# Side-chain changes at an antibody interface with Csx16

The starting design was an antibody Fv modelled with loops from both variable domains, VH and VL, resting against the bacterial CRISPR-associated protein Csx16.

Target: MATYFVTRHGGALDWAARHNVMIDRALSHLRIEEIRPGDVVIGILPVHLAAEICAKPARYIQIAMDLPEERRGIELSADDMERHHARLVEYRVERAR

Starting design: VH: QVQLVQSGAEVKKPGASVKVSCKASGYTSTSDRINWVRQAPGQGLEWMGWIPRLLDLTNYAQKVQGRVTMTADTSTSTAYMDLRSLRSDDTAVYYCARLPMMPLNRDREGMDVWGQGTTVTVSS VL: DIVMTQTPLSLSVTPGQPASISCKSSQSLLNILGRIALYWYLQKPGQPPQLLIYEASNRFSGVPDRFSGSGSGTDFTLKISRVEAEDVGIYYCMQAVTAPITFGQGTKVEIK

A model of the two together, with the target as the first chain:
């Protein structure tokens, strides 16, 4: 079982390191075919990808932040993430039939 | 079983450098971190820093920032701590350790392994 | 940096009697996953530290059930229900919420 950290931002990796988070692989983009049952995926992913992760079955953990609208899409430092109360929240996501 | 075996005791003069090795034996995870913790005579434990094996996310304690370099050689499963510009207050036992991490994967919970310690004495 | 404060710093105990050690942190030890990153170590004379309690209240493998941990937020306690001769040493609390990793000052436990 492996822990994947999916981010385009170096600040998120620095933040994870500060918080003693164990990461096996860091990716800029999720490759769903690489995810195996029991894996953990950390990121900010669209709901359909979170559902695919959970269907493996694997675990999806979202980086949640209190971001103002004007800060969205801007690269955040680890200090910025602390300022915006970044945290890890696990979700079970299932596509409804 | 995982063991951490450290290099032998060192006696150094102020201004010199010391490099302590820490060899892992048994099986090890590629994601495991090696922490360095020191203990001056009669004093408590002081974390010095850590180096992850897979990601270059090294973190050093402020007190030794600029004087320390922590490296790893994955081919020999050996971590190194190089402390430069030694002062008498660097006299301590230096431990390498696998401290508990935030357990995202349950199969990694509760790992705690310490080397035997390396005594470094800095004296005129 | 998170400051870890232990009390007492020294404890002399009659064999078979209980002991209690307090650890107080300068800020919450609840990590970013909502788990408590507080750990208790024993350093026996002449040995490296060894883990007793992880995540505030869980006994590490092989640790006798006379050791127990409790607490949340910033206030934590290690209890030894019946102190034995092999329990002599220095006890440390450690936080691993965020770098730098920090330890309490230590509590020396002796048998009288």
């Amino acid at each position: 079982m492996a822990t994947y950290f999916v981010t385009r931002h170096g600040g998120a990796l620095d933040w994870a390191a500060r918080h003693n988070v164990m990461i096996d692989r860091a990716l800029s983009h999720l490759r769903i075919e690489e995810i195996r049952p029991g894996d953990v995926v950390i990121g900010i992913l669209p709901v359909h990808l979170a559902a695919e992760i959970c269907a493996k079955p694997a675990r999806y953990i979202q980086i949640a932040m209190d971001l103002p609208e004007e800060r969205r899409g801007i690269e955040l430092s680890a200090d910025d993430m602390e300022r915006h109360h970044a945290r890890l929240v696990e979700y079970r996501v299932e596509r409804a039939r | 079983q995982v063991q951490l075996v450290q290099s032998g005791a060192e006696v150094k003069k102020p201004g010199a450098s010391v490099k302590v090795s820490c060899k892992a034996s048994g099986y090890t995870s590629t994601s495991d971190r090696i922490n360095w913790v020191r203990q001056a005579p009669g004093q408590g434990l002081e974390w010095m820093g850590w180096i992850p094996r897979l990601l270059d996310l090294t973190n050093y304690a402020q007190k030794v920032q600029g004087r320390v370099t922590m490296t790893a050689d994955t081919s020999t499963s050996t971590a190194y701590m190089d402390l430069r510009s030694l002062r008498s207050d660097d006299t301590a036992v230096y431990y390498c350790a696998r401290l508990p991490m935030m357990p995202l994967n349950r199969d990694r919970e509760g790992m705690d392994v310490w080397g035997q310690g390396t005594t470094v004495t800095v004296s005129s | 940096d998170i400051v870890m404060t232990q009390t007492p710093l020294s404890l002399s105990v009659t064999p078979g009697q209980p002991a209690s050690i307090s650890c107080k942190s300068s800020q919450s030890l609840l990590n970013i996953l909502g788990r408590i990153a507080l750990y208790w170590y024993l350093q026996k004379p002449g040995q490296p530290p060894q883990l007793l309690i992880y995540e505030a209240s869980n006994r590490f493998s092989g640790v006798p059930d006379r050791f127990s941990g409790s607490g949340s937020g910033t206030d934590f306690t290690l209890k030894i229900s019946r102190v034995e001769a092999e329990d002599v040493g220095i006890y440390y609390c450690m936080q691993a919420v965020t770098a730098p990793i920090t330890f309490g000052q230590g509590t020396k436990v002796e048998i009288k």

All structures were computed, so every effect on binding described here is a prediction, not a measurement. Numbering is sequential along each chain and follows no antibody convention.

In the second VH loop, Leu54, Leu55 and Leu57 lay against target Asp24, Ile23 and Ala17, respectively. In the third, VH Met101 and Met102 met target Asn20 and Val21, while VH Leu104 and Asn105 hydrogen-bonded to target Arg59 and Thr3. VL Ile32 nestled among target Trp15, His19 and Leu88, the last also touched by VL Leu33. Backbone hydrogen bonds joined VL Ile32 to target Leu88 and VL Ala99 to target Arg18. Each mutant was made from and compared with the baseline, the best design so far.

## 1. VH Met102 and VL Ile32

Leucine in place of both VH Met102 and VL Ile32 left predicted binding essentially unchanged, and the baseline stood. VH residue 102 exchanged packing against target Val21 for a backbone hydrogen bond with Met22. VL Leu32 kept the contacts of isoleucine, its equally nonpolar isomer.

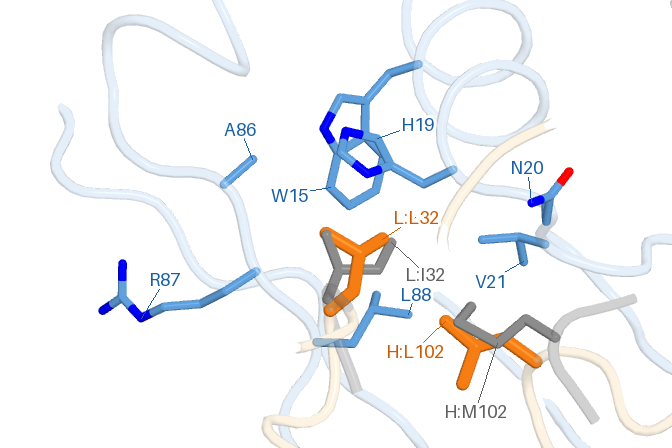
Leucines at VH 102 and VL 32 near target Trp15, Val21 and Leu88, with old side chains gray, new ones orange and target residues blue. Only one of the repeated predictions is pictured each time, with dashes for its possible hydrogen bonds; the text counts only contacts that most of the models share.

## 2. VL Ile32 and Val97

With phenylalanine in place of VL Ile32 and alanine in place of VL Val97, predicted binding was much weaker. No reliable pose emerged. The aromatic ring may have crowded target Trp15 and His19, although it was not tested alone.

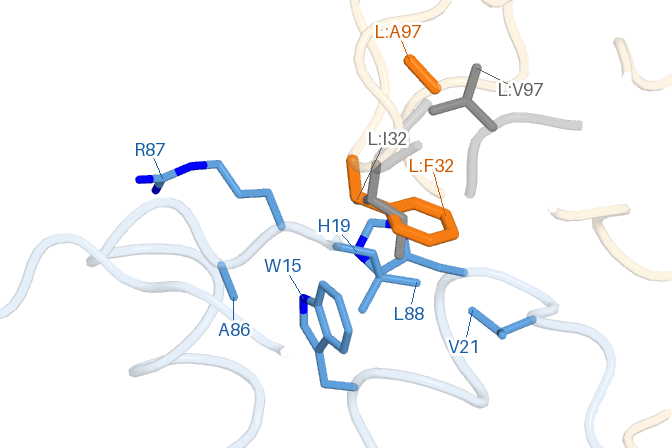
VL Phe32 and Ala97, with target Trp15, His19 and Leu88.

## 3. VH Leu54, Met102 and Asn105, and VL Ile32

Histidine, tryptophan and tyrosine in place of VH Leu54, Met102 and Asn105, with threonine in place of VL Ile32, made a far poorer predicted binder. Its placement was uncertain. Added bulk in VH or lost hydrophobic surface in VL could have been responsible.

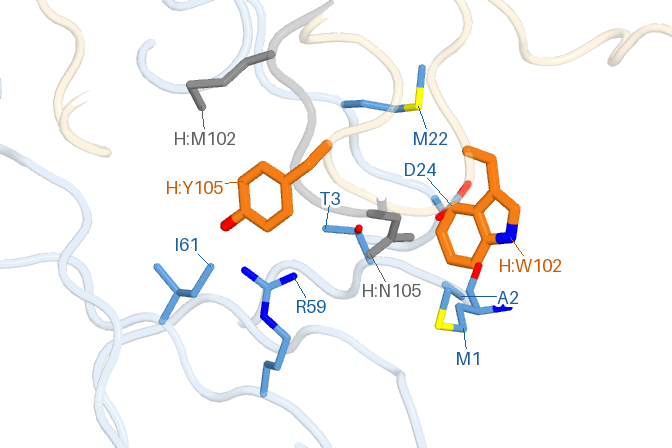
VH Trp102 and Tyr105 laid onto the earlier pose, near target Thr3, Met22 and Arg59.

## 4. VL Ala96

Serine in place of VL Ala96 was predicted to be harmful. The alanine had only grazed target Asn20, and the mutant could not be placed reliably, leaving the cost of the added hydroxyl unexplained.

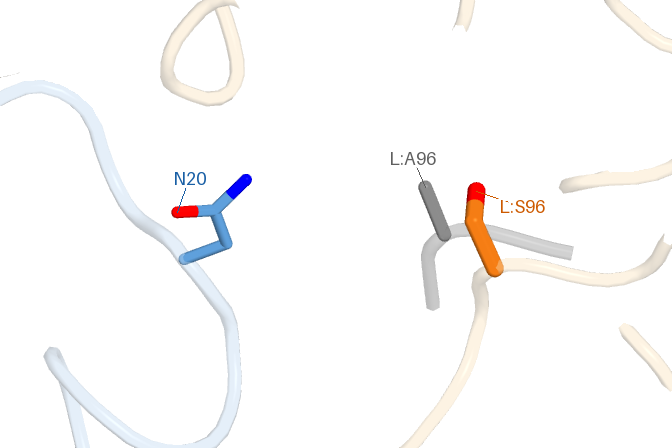
Serine in place of VL Ala96, beside target Asn20.

## 5. VH Ser31 and Leu104, and VL Leu33 and Thr98

Threonine and valine in place of VH Ser31 and Leu104, with aspartate and asparagine in place of VL Leu33 and Thr98, greatly reduced predicted binding. The model gave no dependable arrangement. One plausible cause was the carboxylate at VL 33, where leucine had rested on nonpolar target Leu88.

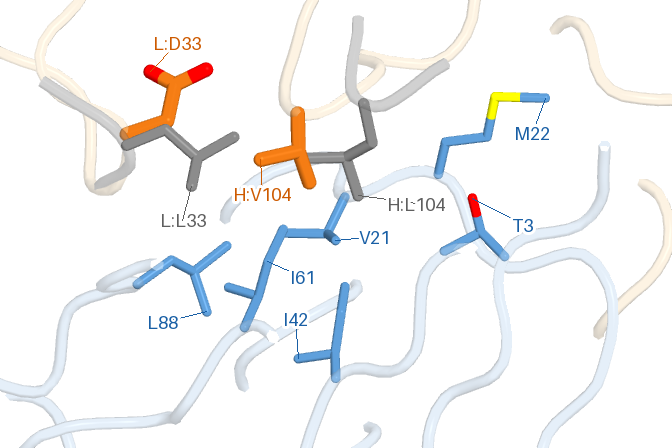
VH Val104 and VL Asp33, with target Ile42, Ile61 and Leu88.

## 6. VH Leu54 and Met102

The mutant with isoleucine in place of VH Leu54 and valine in place of VH Met102 was expected to be a much weaker binder. It had no trustworthy pose. Both new side chains branch close to the backbone, which may have disturbed the former packing against target Asp24 and Val21.

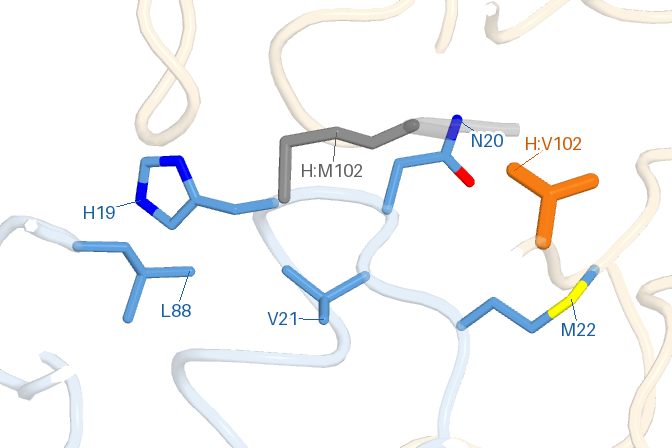
VH Val102 laid onto the earlier pose, near target Asn20, Val21 and Met22.

## 7. VH Leu55 and Leu57

Glutamate in place of VH Leu55 and glycine in place of VH Leu57 weakened predicted binding. The complex was poorly defined. Removing the hydrocarbon that covered target Ile23 and Ala17 probably mattered, and glycine may also have loosened the loop.

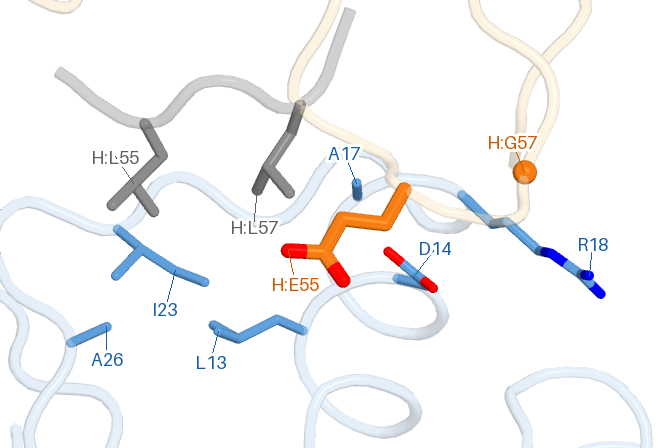
VH Glu55 and Gly57 laid onto the earlier pose, near target Leu13, Ala17 and Ile23.

## 8. VH Arg33

Histidine in place of VH Arg33 improved predicted binding, and this mutant became the baseline. Arginine had made no lasting contact, whereas histidine lay against target Met22 and hydrogen-bonded to the backbone of Ile23. VH Leu104 also gained packing against target Ile42 and Ile61. A compact, polar ring apparently suited a site offering both a nonpolar side chain and an accessible backbone.

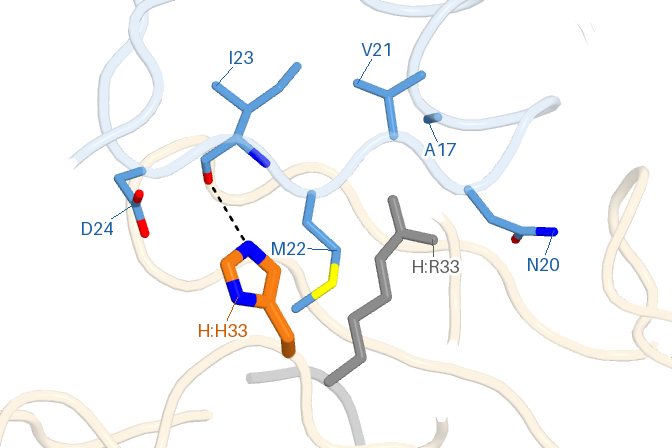
Histidine in place of VH Arg33, beside target Met22, Ile23 and Asp24.

## 9. VH His33 and VL Ile32

Tyrosine in place of VH His33, together with leucine in place of VL Ile32, gave a far poorer predicted binder. No convincing pose was found. Because the leucine had been tolerated in mutant 1, the larger ring beside target Met22, or the combination, may have been at fault.

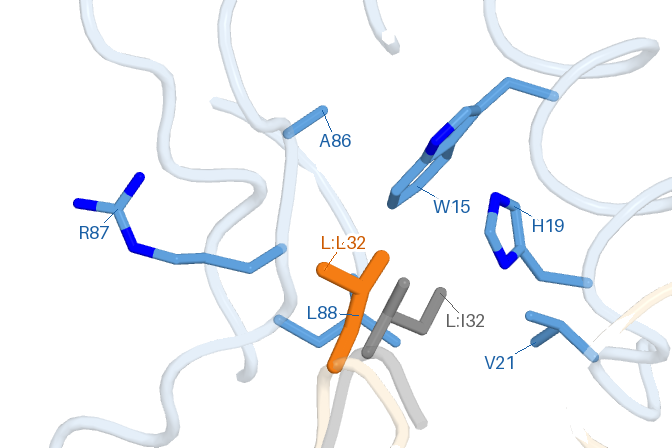
VL Leu32 laid onto the earlier pose, among target Trp15, His19 and Leu88.

## 10. VL Leu33 and Val97

With methionine in place of VL Leu33 and alanine in place of VL Val97, predicted binding was stronger, and both were carried forward. Methionine retained the contact with target Leu88, while alanine, like valine, only brushed the target. VH Met102 lost a backbone hydrogen bond to target Asn20, and VH Leu104 left target Ile61, so the contacts did not explain the gain.

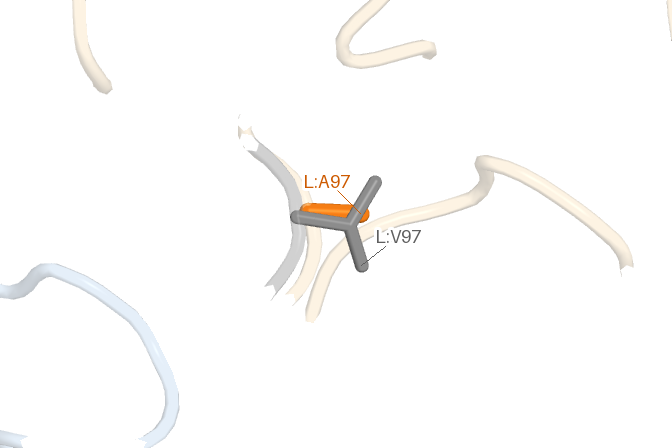
Alanine in place of VL Val97, with no target residue near enough to draw.

## 11. VH Leu55, Met101 and Asn105, and VL Ala96

Lysine, leucine and isoleucine in place of VH Leu55, Met101 and Asn105, with serine in place of VL Ala96, produced a better predicted binder and the next baseline. VH Lys55 gave up target Ile23, VH Leu101 kept Met22 but not Asn20, and VH Ile105 lost a hydrogen bond to target Met1. VL Ser96 preserved a backbone hydrogen bond to target Asn20.

VH Arg53 newly settled against the oppositely charged target Asp24, perhaps offsetting these losses. No single mutation could be credited, and the serine had been unfavorable alone in mutant 4.

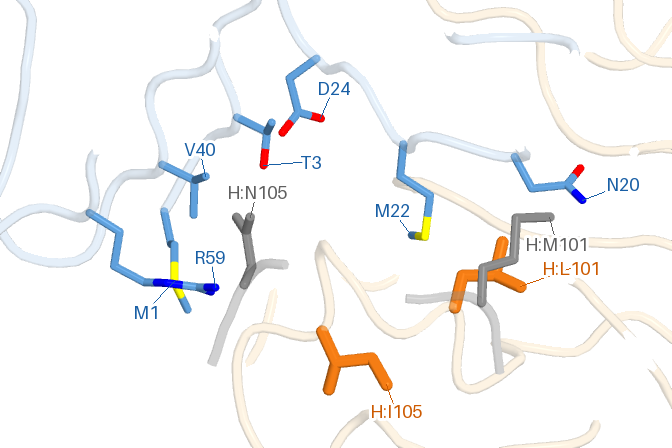
VH Leu101 and Ile105, with target Met1, Asn20, Met22 and Arg59.

## 12. VH Trp50, Leu101 and Leu104, and VL Ile32

Arginine, isoleucine and threonine in place of VH Trp50, Leu101 and Leu104, with methionine in place of VL Ile32, reduced predicted binding. VH Arg50 gained a hydrogen bond to target Asn20, VH Ile101 added packing there, and VL Met32 kept its predecessor's contacts. However, VH Thr104 no longer rested on target Met22, and VL Ile101 left Asn20. The lost packing may have outweighed the gains.

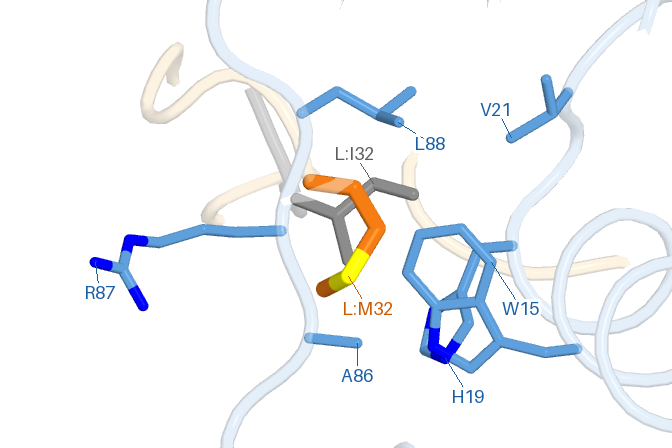
Methionine in place of VL Ile32, among target Trp15, His19 and Leu88.

## 13. VH Met102 and Asp107

Leucine in place of VH Met102 and glutamate in place of VH Asp107 were predicted to be harmless, but were not kept. Where methionine had lacked a stable partner, leucine touched target Val21 and formed a backbone hydrogen bond with Met22. Glutamate made no lasting contact. VH His33 lost a hydrogen bond to target Asp24, possibly cancelling any benefit.

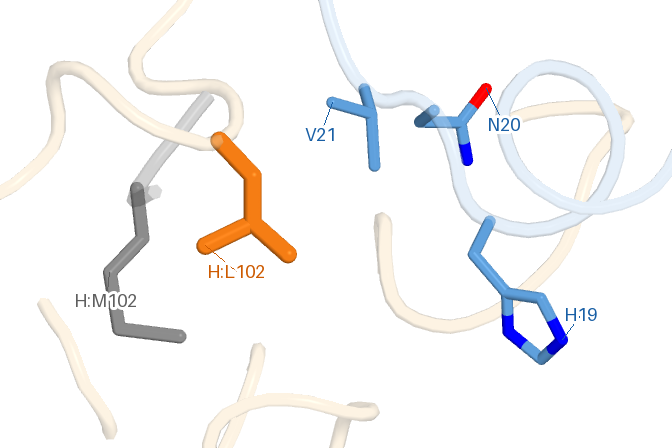
Leucine in place of VH Met102, near target His19, Asn20 and Val21.

## 14. VL Ser96

Arginine in place of VL Ser96 made predicted binding much weaker. Its backbone hydrogen bond to target Asn20 disappeared, as did the packing of VL Ile101 there and the bond between VH His33 and target Asp24. The long, charged side chain probably did not fit and shifted the surrounding interface.

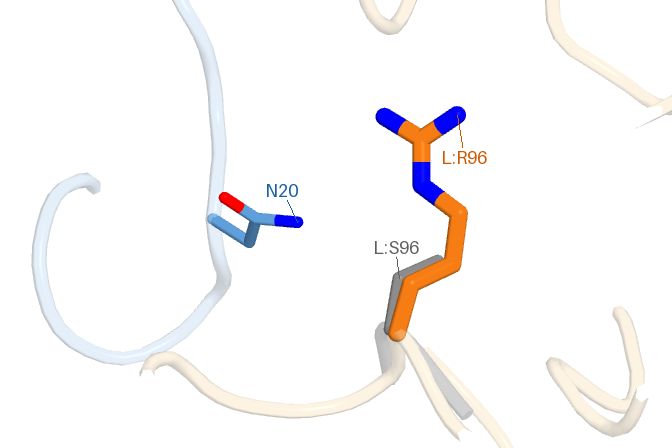
Arginine in place of VL Ser96, beside target Asn20.

## 15. VH His33

With tyrosine alone in place of VH His33, predicted binding was about the same, and histidine stayed. Tyrosine covered target Met22 and Ile23, hydrogen-bonding to the Ile23 backbone instead of Asp24. Either polar ring thus seemed acceptable, suggesting that the loss in mutant 9 depended on the combination or the earlier background.

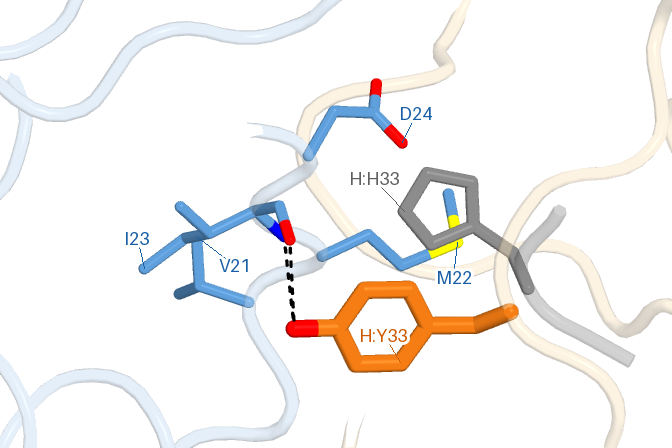
Tyrosine in place of VH His33, beside target Met22, Ile23 and Asp24.

## 16. VH Arg106 and VL Met33

Proline in place of VH Arg106 and leucine in place of VL Met33 yielded a poorer predicted binder. Methionine had reached target Ile61 and Leu88, but leucine reached only Leu88. The VH His33 bond to target Asp24 and VL Ile101 packing on target Asn20 also vanished. Neither residue at VH 106 steadily touched the target, although proline may have reshaped the loop.

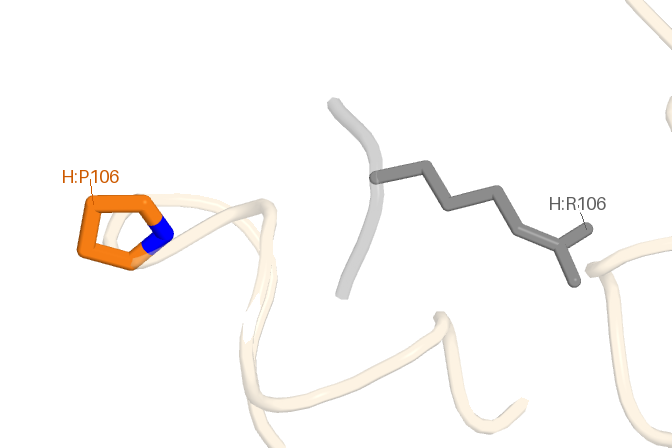
Proline in place of VH Arg106, with the old binder laid onto the new pose and no target residue near enough to draw.

## What the predictions favored

Mutant 11 was the best design, with a confidently modelled interface and far stronger predicted binding than the start.

Final design: VH: QVQLVQSGAEVKKPGASVKVSCKASGYTSTSDHINWVRQAPGQGLEWMGWIPRLKDLTNYAQKVQGRVTMTADTSTSTAYMDLRSLRSDDTAVYYCARLPLMPLIRDREGMDVWGQGTTVTVSS VL: DIVMTQTPLSLSVTPGQPASISCKSSQSLLNIMGRIALYWYLQKPGQPPQLLIYEASNRFSGVPDRFSGSGSGTDFTLKISRVEAEDVGIYYCMQSATAPITFGQGTKVEIK

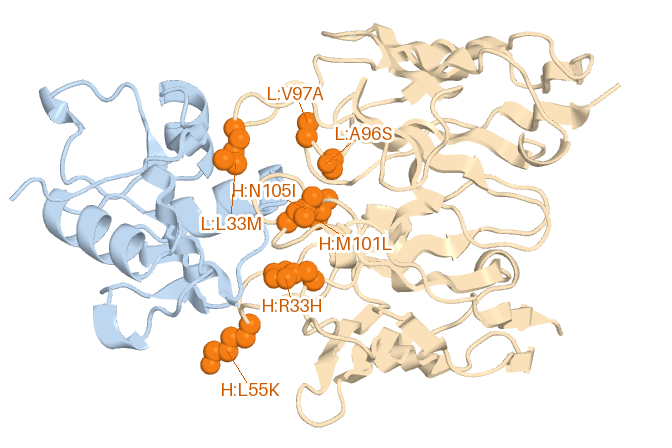
The final complex, with the target pale blue, the binder pale orange and side chains differing from the start as orange spheres.

The predictions favored a hydrogen-bonding ring at VH 33, facing target Met22 to Asp24. Histidine there was the only improvement traced to one mutation. Around it, the best model placed VH Leu101 and Leu104 on target Met22, VH Leu54 and Leu57 on target Leu13, and VH Arg53 in a salt bridge with target Asp24.

In VL, they favored aliphatic Ile32 among target Trp15, His19 and Leu88, flexible Met33 spanning target Ile61 and Leu88, and a small residue at 96. The backbones of VL 96 and 99 bonded to target Asn20 and Arg18.

The clearest feature to avoid was arginine at VL 96 or VH 33. Less certainly, because the mutations came in groups, the predictions disfavored aromatic or polar residues at VL 32, negative charge at VL 33, and shortening the leucines at VH 57 and 104.